Side-chain replacements in a nanobody against a Chryseobacterium protein

The target was a T9SS type A sorting domain-containing protein from an unclassified Chryseobacterium.

Target sequence: MQLNAVNSLEVKSVEIDGGFSVYPNPVKELLYVKASGDISEFHIYNFVGQKIHSEKNTSKTPQLNVAHLPSGNYMLQLIYKNGNSSSVRFIKE

Starting nanobody, numbered sequentially along the chain: QVQLVESGGGLVQAEGSLRLSCLVSGDSLFFLSMGWYRQAPGKQREFVARISRDGSTKYADSVRGRFTISKDNSKKTLYLQMGSLQPEDTAVYYCRLESWDDYWGQGTQVTVSS

Modelled complex:
Amino acid sequence: MQLNAVNSLEVKSVEIDGGFSVYPNPVKELLYVKASGDISEFHIYNFVGQKIHSEKNTSKTPQLNVAHLPSGNYMLQLIYKNGNSSSVRFIKE
Amino acid sequence: QVQLVESGGGLVQAEGSLRLSCLVSGDSLFFLSMGWYRQAPGKQREFVARISRDGSTKYADSVRGRFTISKDNSKKTLYLQMGSLQPEDTAVYYCRLESWDDYWGQGTQVTVSS
């Protein structure tokens, strides 16, 4: 049985500002972030959900140095100045 | 397979209080954060509050000082304590869980009468 089906009223789509992209993906050293909203903070989580990095944004063209991270799958979470958040997976080489 | 079920909404007089609950059921791998959003008629859904995995919190300016977000990991439940409610707080309130996937509940109506 699919749990998505147990949202019996059909999950309503939620439009939330904050679409963004990261590149390159996969990444070796510098991960660049392009977002439509004003970013306040970056958080990186490893595959088991531990927050391994937290950084305040000080740039219009933010970039993150991930060279020290082990190869693997990560989640980048952006915190916008209005408090909303967005996240995307990235692969570290 | 994750479900979010909100409860605790209802009709309350201005200056009153409500406590919303969001029960997380099913198997989840992990979560980054959980939060509350709201949507008033004719308006876009807006952020209300977020609690991160490490317990840190963030609030929209419009609710700071009046609302408190918290979670009980053992009960897999997210809470929103809402105090000093005003008619402008009238909305459908949605629970959100950010994980590898993004999950939303169906919403619970809060109506504040003047």
């Amino acid at each position: 049985m699919q749990l998505n089906a147990v949202n019996s009223l059909e999950v309503k789509s939620v439009e939330i500002d904050g679409g963004f992209s990261v590149y390159p993906n996969p990444v070796k050293e510098l991960l660049y972030v392009k977002a439509s909203g004003d970013i306040s903070e970056f958080h990186i989580y490893n595959f088991v959900g531990q927050k391994i990095h937290s950084e305040k944004n000080t740039s219009k063209t933010p970039q993150l140095n991930v060279a020290h991270l082990p190869s693997g799958n990560y989640m980048l979470q952006l915190i916008y100045k209005n408090g909303n958040s967005s996240s995307v997976r990235f692969i570290k080489e | 397979q994750v479900q979010l079920v909100e409860s605790g909404g209802g009709l309350v007089q201005a200056e009153g209080s409500l406590r919303l609950s969001c029960l997380v059921s099913g198997d989840s791998l992990f979560f980054l954060s959980m939060g509350w959003y709201r949507q008033a008629p004719g308006k876009q859904r807006e952020f209300v509050a977020r609690i991160s995995r490490d317990g840190s919190t963030k609030y929209a300016d419009s609710v700071r000082g009046r609302f408190t977000i918290s979670k009980d990991n053992s009960k897999k439940t997210l809470y929103l304590q809402m105090g000093s409610l005003q008619p402008e707080d009238t909305a459908v309130y949605y629970c959100r869980l950010e994980s590898w996937d993004d999950y939303w509940g169906q919403g619970t109506q809060v109506t504040v009468s003047s």

All structures and binding outcomes described here were predicted by computation, not measured.

The first candidate put tyrosine in place of Lys58 in the binder's CDR2 and was predicted to stabilize the complex. The lysine had rested against the target's Gly83, which the tyrosine only grazed, so the gain probably arose elsewhere. The binder's Glu98 acquired hydrogen bonds to target Ser87, although its Ser33 and Arg96 lost theirs to target Gln77 and Asn84. This candidate became the reference.

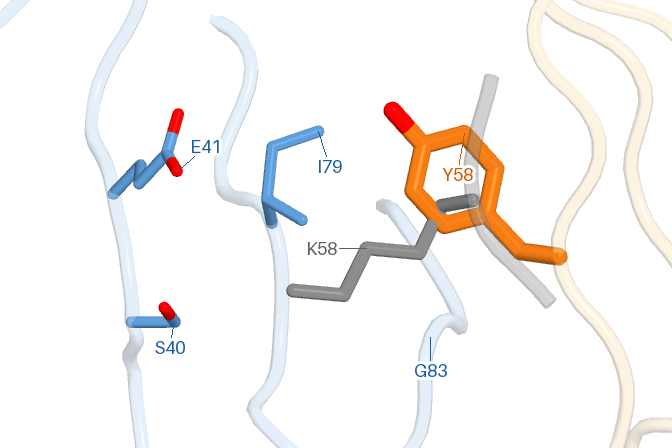
Tyrosine (orange) in place of Lys58 (gray), with target residues Ser40, Glu41, Ile79 and Gly83 in blue. The close-ups each come from a single predicted structure, whose polar contacts are dashed; the text goes by what most predictions agree on, which may be fewer bonds.

Threonine in place of Arg50 in CDR2, together with isoleucine in place of Glu98 in CDR3, was predicted to destabilize the complex greatly. Arg50 had hydrogen-bonded to the target's Gly83 backbone, and Glu98 to its Gln77, Ser85 and Ser87. Threonine lacks arginine's reach and isoleucine has no polar group, so either could have been responsible. No reliable binding mode emerged.

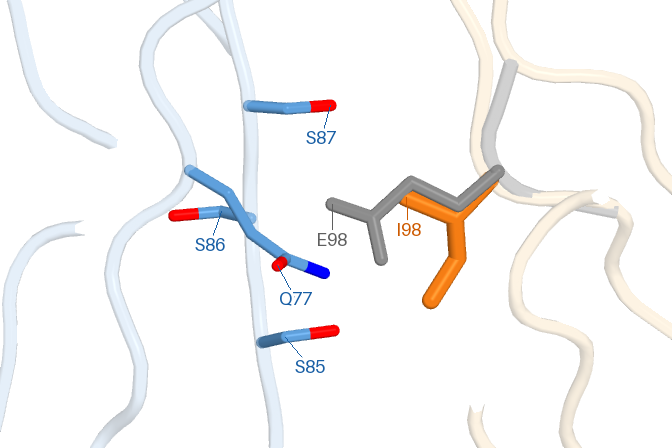
Isoleucine in place of Glu98, overlaid on the reference pose near target Gln77, Ser85, Ser86 and Ser87.

With tyrosine in place of Phe30 in CDR1 and histidine in place of Arg50, the prediction was for a much less stable complex, with no dependable pose. Phe30 had lain against the target's Gly49. Histidine was probably too short to preserve the arginine's bond to target Gly83, but a cost from the tyrosine's hydroxyl could not be excluded.

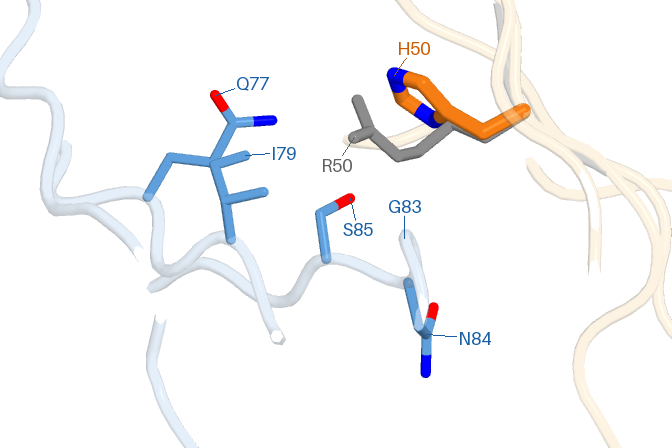
Histidine in place of Arg50, overlaid on the reference pose near target Gln77, Ile79, Gly83, Asn84 and Ser85.

Histidine in place of Arg96, at the base of CDR3, was predicted to destabilize the complex. The arginine had donated a hydrogen bond to the backbone of target Ser85, whereas the shorter histidine made no lasting contact. The binder moved, and new contacts from its Arg50 to target Ser85 and its Tyr58 to target Ile79 apparently did not compensate.

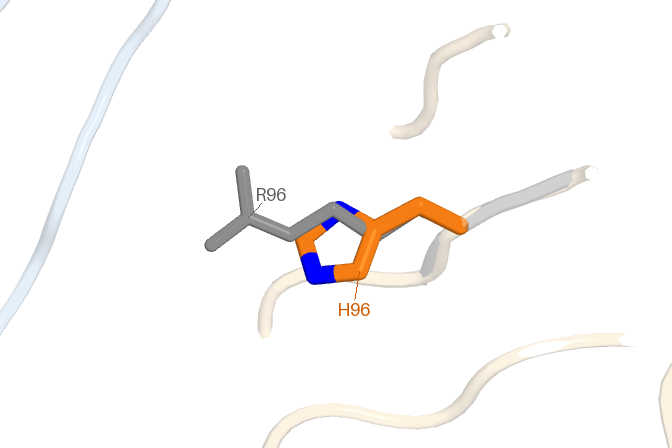
Histidine in place of Arg96, with the earlier binder overlaid on the new pose.

The next candidate carried lysine in place of Tyr59 in CDR2 and glutamate in place of Ser99 in CDR3, and its complex was predicted to be less stable. Before and after, position 59 only brushed the target's Asn82, and position 99 its Met75 and Ser87. The binder repositioned, but these faint contacts did not explain the loss.

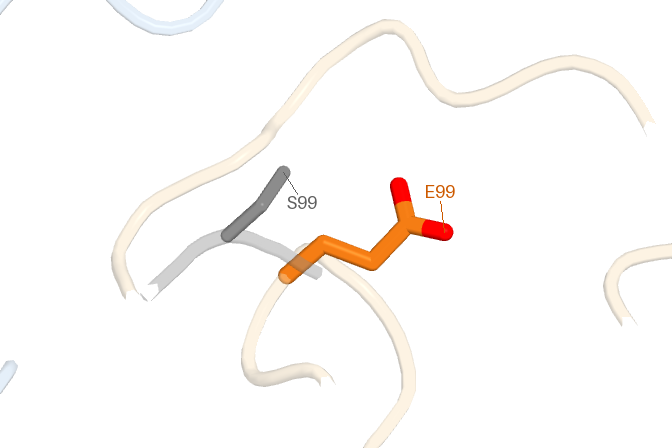
Glutamate in place of Ser99, with no target residue close enough to draw.

Leucine in place of Arg50 and aspartate in place of Trp100 in CDR3 were together predicted to destabilize the complex severely. The tryptophan had covered the target's Asn46, Phe47, Tyr74, Met75 and Arg89. A small carboxylate is a poor match for that partly hydrophobic surface, and leucine could not supply Arg50's hydrogen bond. The binder could not be placed with any certainty.

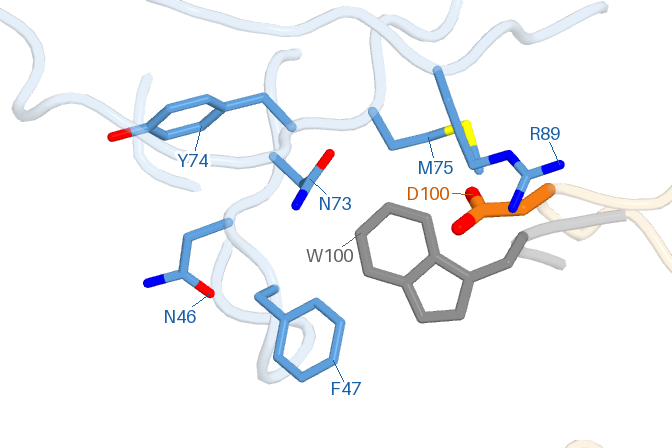
Aspartate in place of Trp100, overlaid on the reference pose near target Asn46, Phe47, Asn73, Tyr74, Met75 and Arg89.

Glutamate in place of Asp101 in CDR3 left the predicted stability essentially unchanged. Both acids formed a salt bridge with the target's Arg89, which suggested room for the extra methylene. The reference kept its aspartate.

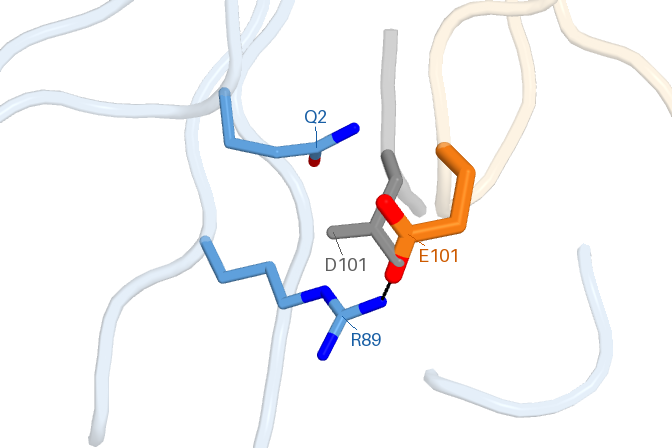
Glutamate in place of Asp101, with target Gln2 and Arg89.

Isoleucine in place of Ser99 was predicted to destabilize the complex sharply, leaving no credible pose. The serine had made only glancing contact with target Met75 and Ser87, so little direct interaction was at stake. A bulky, beta-branched side chain may have crowded the site or distorted CDR3 between the binder's Glu98 and Trp100.

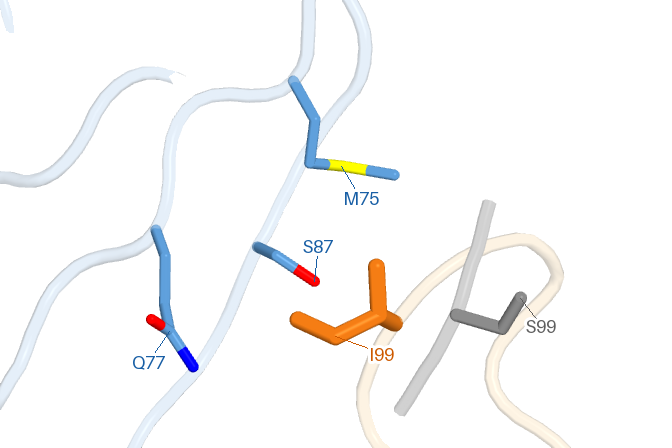
Isoleucine in place of Ser99, overlaid on the reference pose near target Met75, Gln77 and Ser87.

Serine in place of Arg53 in CDR2, combined with phenylalanine in place of Trp100, was predicted to stabilize the complex. Serine kept the hydrogen bond to the target's Gly49 backbone, and the smaller ring retained target Phe47 and Met75 while giving up the surrounding contacts. The binder settled differently, with new hydrogen bonds from Ser33 to target Gln77 and from Arg50 to target Ser85, and a salt bridge from Asp54 to target Lys51. Some other contacts lapsed, including Glu98's bond to the target's Ser87 backbone. Neither replacement could be credited alone, and both passed into the new reference.

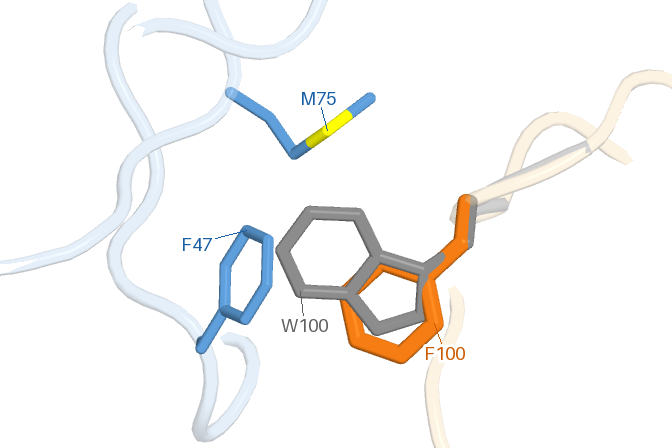
Phenylalanine in place of Trp100 near target Phe47 and Met75, with the earlier binder overlaid on the new pose.

Arginine in place of Ser52 in CDR2 gave a large predicted destabilization and no trustworthy pose. The serine had sat at the edge of contact with the target's Tyr45 and Lys51. Arginine probably needed more room than was available, and it would have brought positive charge close to that lysine.

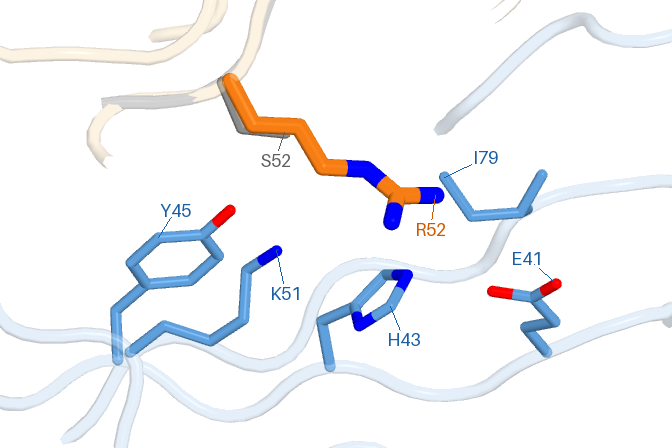
Arginine in place of Ser52, overlaid on the reference pose near target Glu41, His43, Tyr45, Lys51 and Ile79.

Glutamate in place of Asp54 in CDR2 was predicted to destabilize the complex. The salt bridge to target Lys51 survived, but the binder shifted and its Arg96 lost a hydrogen bond to target Ser85. The longer acid may have kept its charge pairing at the expense of the fit elsewhere.

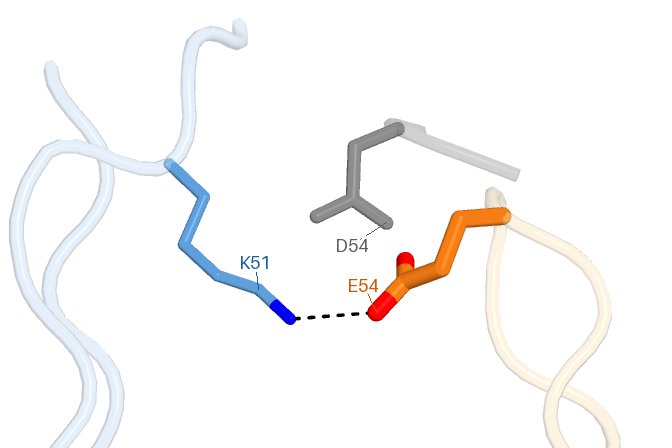
Glutamate in place of Asp54, with target Lys51.

Glutamine in place of Arg96 was predicted to make the complex far less stable. In this reference the arginine hydrogen-bonded to the target's Asn84 and to both the side chain and backbone of Ser85. Glutamine can donate hydrogen bonds too, but it is shorter and uncharged, and the binding mode became uncertain.

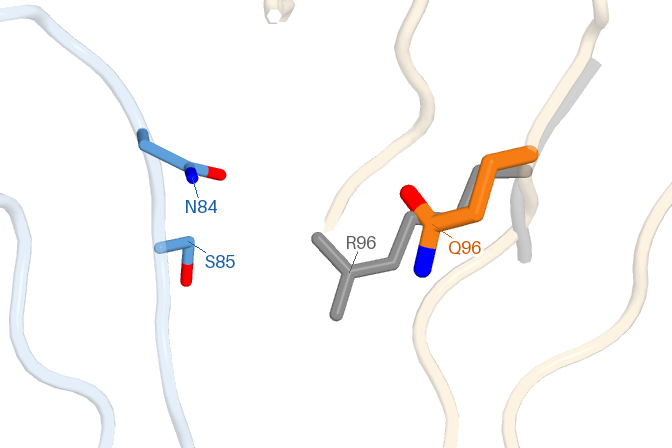
Glutamine in place of Arg96, with target Asn84 and Ser85.

Asparagine in place of Arg96 was also predicted to destabilize the complex heavily, again without a reliable pose. Taken with histidine and glutamine, this suggested that polarity alone was insufficient, and that engaging target Asn84 and Ser85 took arginine's length and guanidinium group.

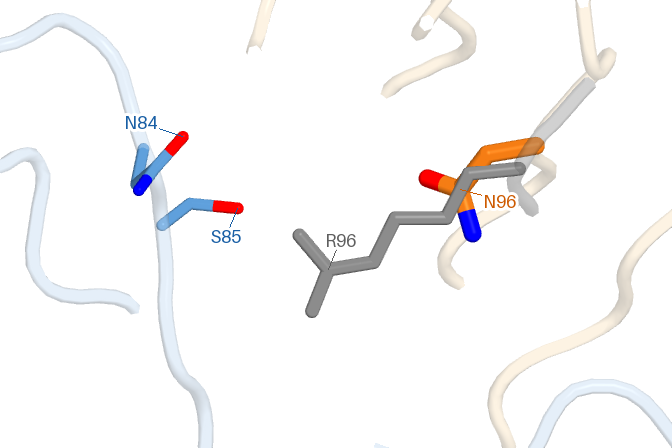
Asparagine in place of Arg96, with target Asn84 and Ser85.

For phenylalanine in place of Arg50 with proline in place of Phe100, the prediction was a major loss of stability, and no convincing arrangement was found. Phenylalanine could not reproduce the hydrogen bonds to target Gly83 and Ser85. Proline removed the aromatic ring from target Phe47 and Met75 and would also have constrained the CDR3 backbone.

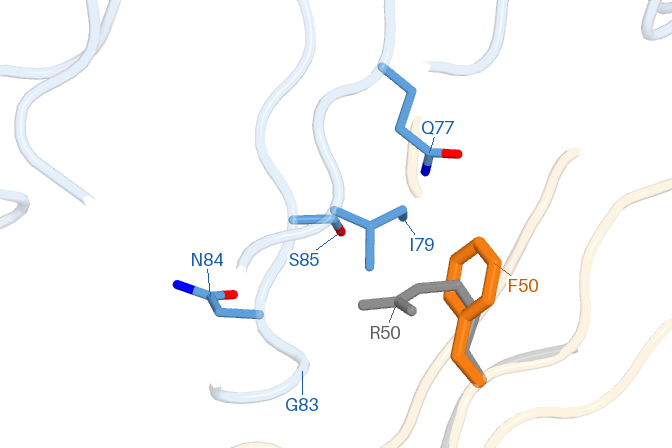
Phenylalanine in place of Arg50, overlaid on the reference pose near target Gln77, Ile79, Gly83, Asn84 and Ser85.

Tryptophan in place of Phe30 and asparagine in place of Ser53 were jointly predicted to destabilize the complex. Phe30 had nestled against the target's Val48, Gly49 and Met75, but the larger ring kept only Gly49. Asparagine lost the serine's bond to the Gly49 backbone and merely skimmed target Tyr45. As the binder moved, its Arg50 and Arg96 both lost bonds to target Ser85.

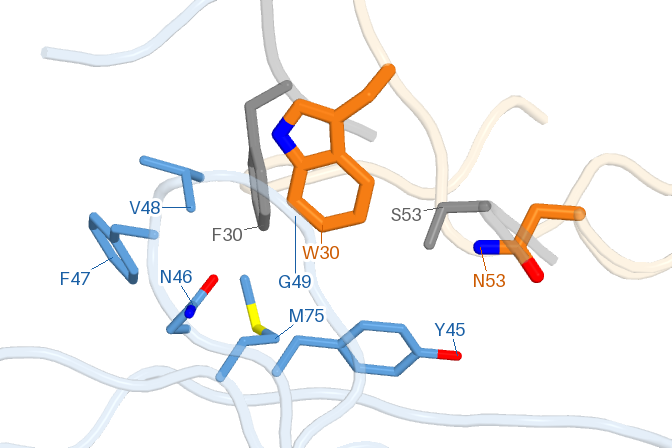
Tryptophan in place of Phe30 and asparagine in place of Ser53, with target Tyr45, Asn46, Phe47, Val48, Gly49 and Met75.

Aspartate in place of Leu32 in CDR1 was predicted to destabilize the complex greatly. The leucine had fitted against the target's Tyr45, Met75 and Gln77, with its backbone hydrogen-bonded to Tyr45. Aspartate held none of these contacts, probably because burying a charge there was costly. In the altered pose the binder's Phe30 left target Gly49, although its Phe100 reached target Asn73, Tyr74 and Arg89.

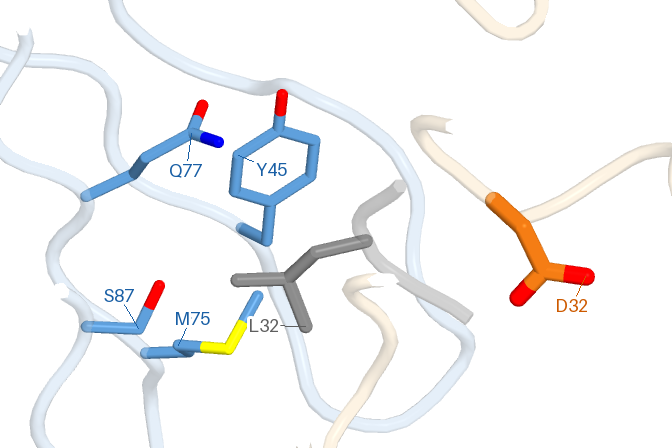
Aspartate in place of Leu32, with target Tyr45, Met75, Gln77 and Ser87.

Phenylalanine in place of Leu32, paired with serine in place of Arg50, was predicted to leave the complex much less stable, and the pose was poorly defined. The ring may have been too large for the space by target Tyr45 and Met75. However, serine was also unlikely to reach target Gly83 and Ser85, so this was no clean test of position 32.

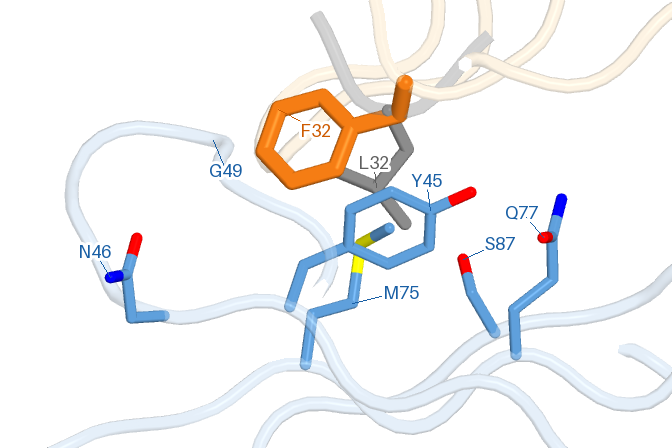
Phenylalanine in place of Leu32, with target Tyr45, Asn46, Gly49, Met75, Gln77 and Ser87.

Aspartate in place of Gly55 in CDR2, with glycine in place of Ser99, was predicted to stabilize the complex. Position 55 made no persistent target contact either way, and position 99 still only brushed target Met75 and Ser87. Elsewhere, the binder's Ser52 and Ser56 gained hydrogen bonds to target Tyr45 and Lys51, respectively, while Leu32 lost contact with target Gln77. The effect was probably indirect, through loop conformation, and could not be assigned to one replacement. This candidate became the reference.

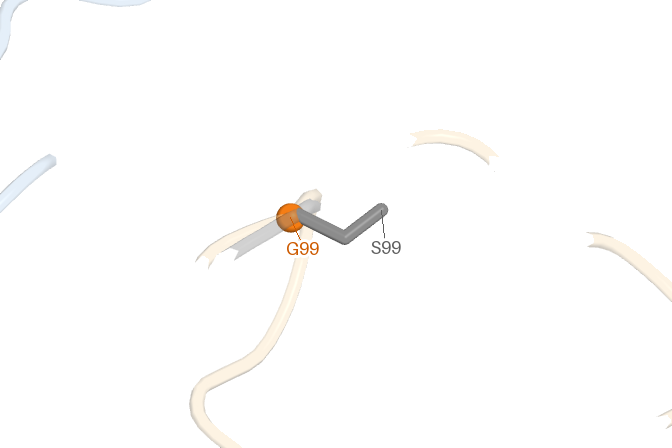
Glycine in place of Ser99, with no target residue close enough to draw.

Asparagine in place of Gly99 was predicted to destabilize the complex strongly. It grazed target Met75 but no longer Ser87, the binder shifted, and its Ser52 lost the bond to target Tyr45. Alongside the isoleucine and glutamate candidates, this suggested that the loop accommodated only a very small residue here.

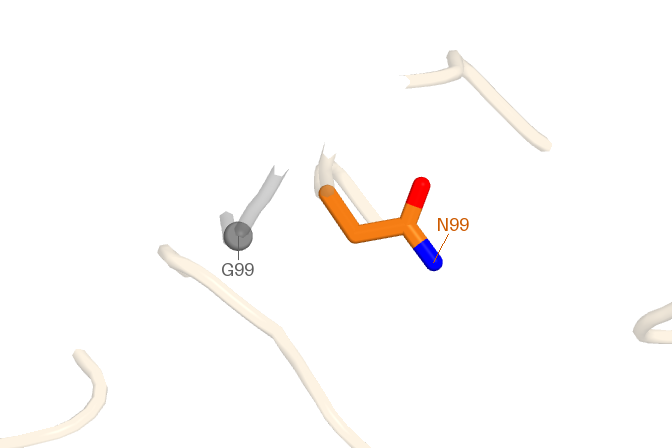
Asparagine in place of Gly99, with no target residue close enough to draw.

The best design overall carried Ser53, Asp55, Tyr58, Gly99 and Phe100. It was predicted to form a far more stable complex than the starting nanobody, with a well-defined interface.

Final sequence: QVQLVESGGGLVQAEGSLRLSCLVSGDSLFFLSMGWYRQAPGKQREFVARISSDDSTYYADSVRGRFTISKDNSKKTLYLQMGSLQPEDTAVYYCRLEGFDDYWGQGTQVTVSS

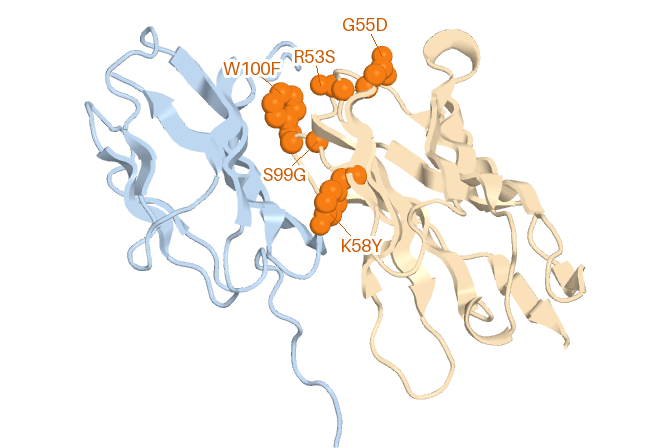
The final complex, with the target in pale blue, the binder in pale orange and the changed side chains as orange spheres.

The predictions favored a binder that covered the target's Tyr45, Phe47, Val48 and Met75 with moderately sized hydrophobic side chains, supplied by Phe30, Leu32 and Phe100. Beside these, they favored hydrogen bonds to the target's Gln77 and its Gly83 to Ser85 stretch, from the binder's Arg50, Arg96 and Glu98, supported by Ser33 and Tyr37. Arginine at 96 was the best-supported preference. Every candidate lacking Arg50 also fared badly, though each carried a second replacement.

In CDR2, the predictions favored short polar side chains, with Ser52 bonding to target Tyr45, Ser53 to the target's Gly49 backbone, and Asp54 and Ser56 to target Lys51. Position 99 did best as glycine or serine, and position 101 accepted either acid. The replacements to avoid, on these predictions, were an acid at 32, arginine at 52, a longer acid at 54, a shorter side chain at 96 and added bulk at 99.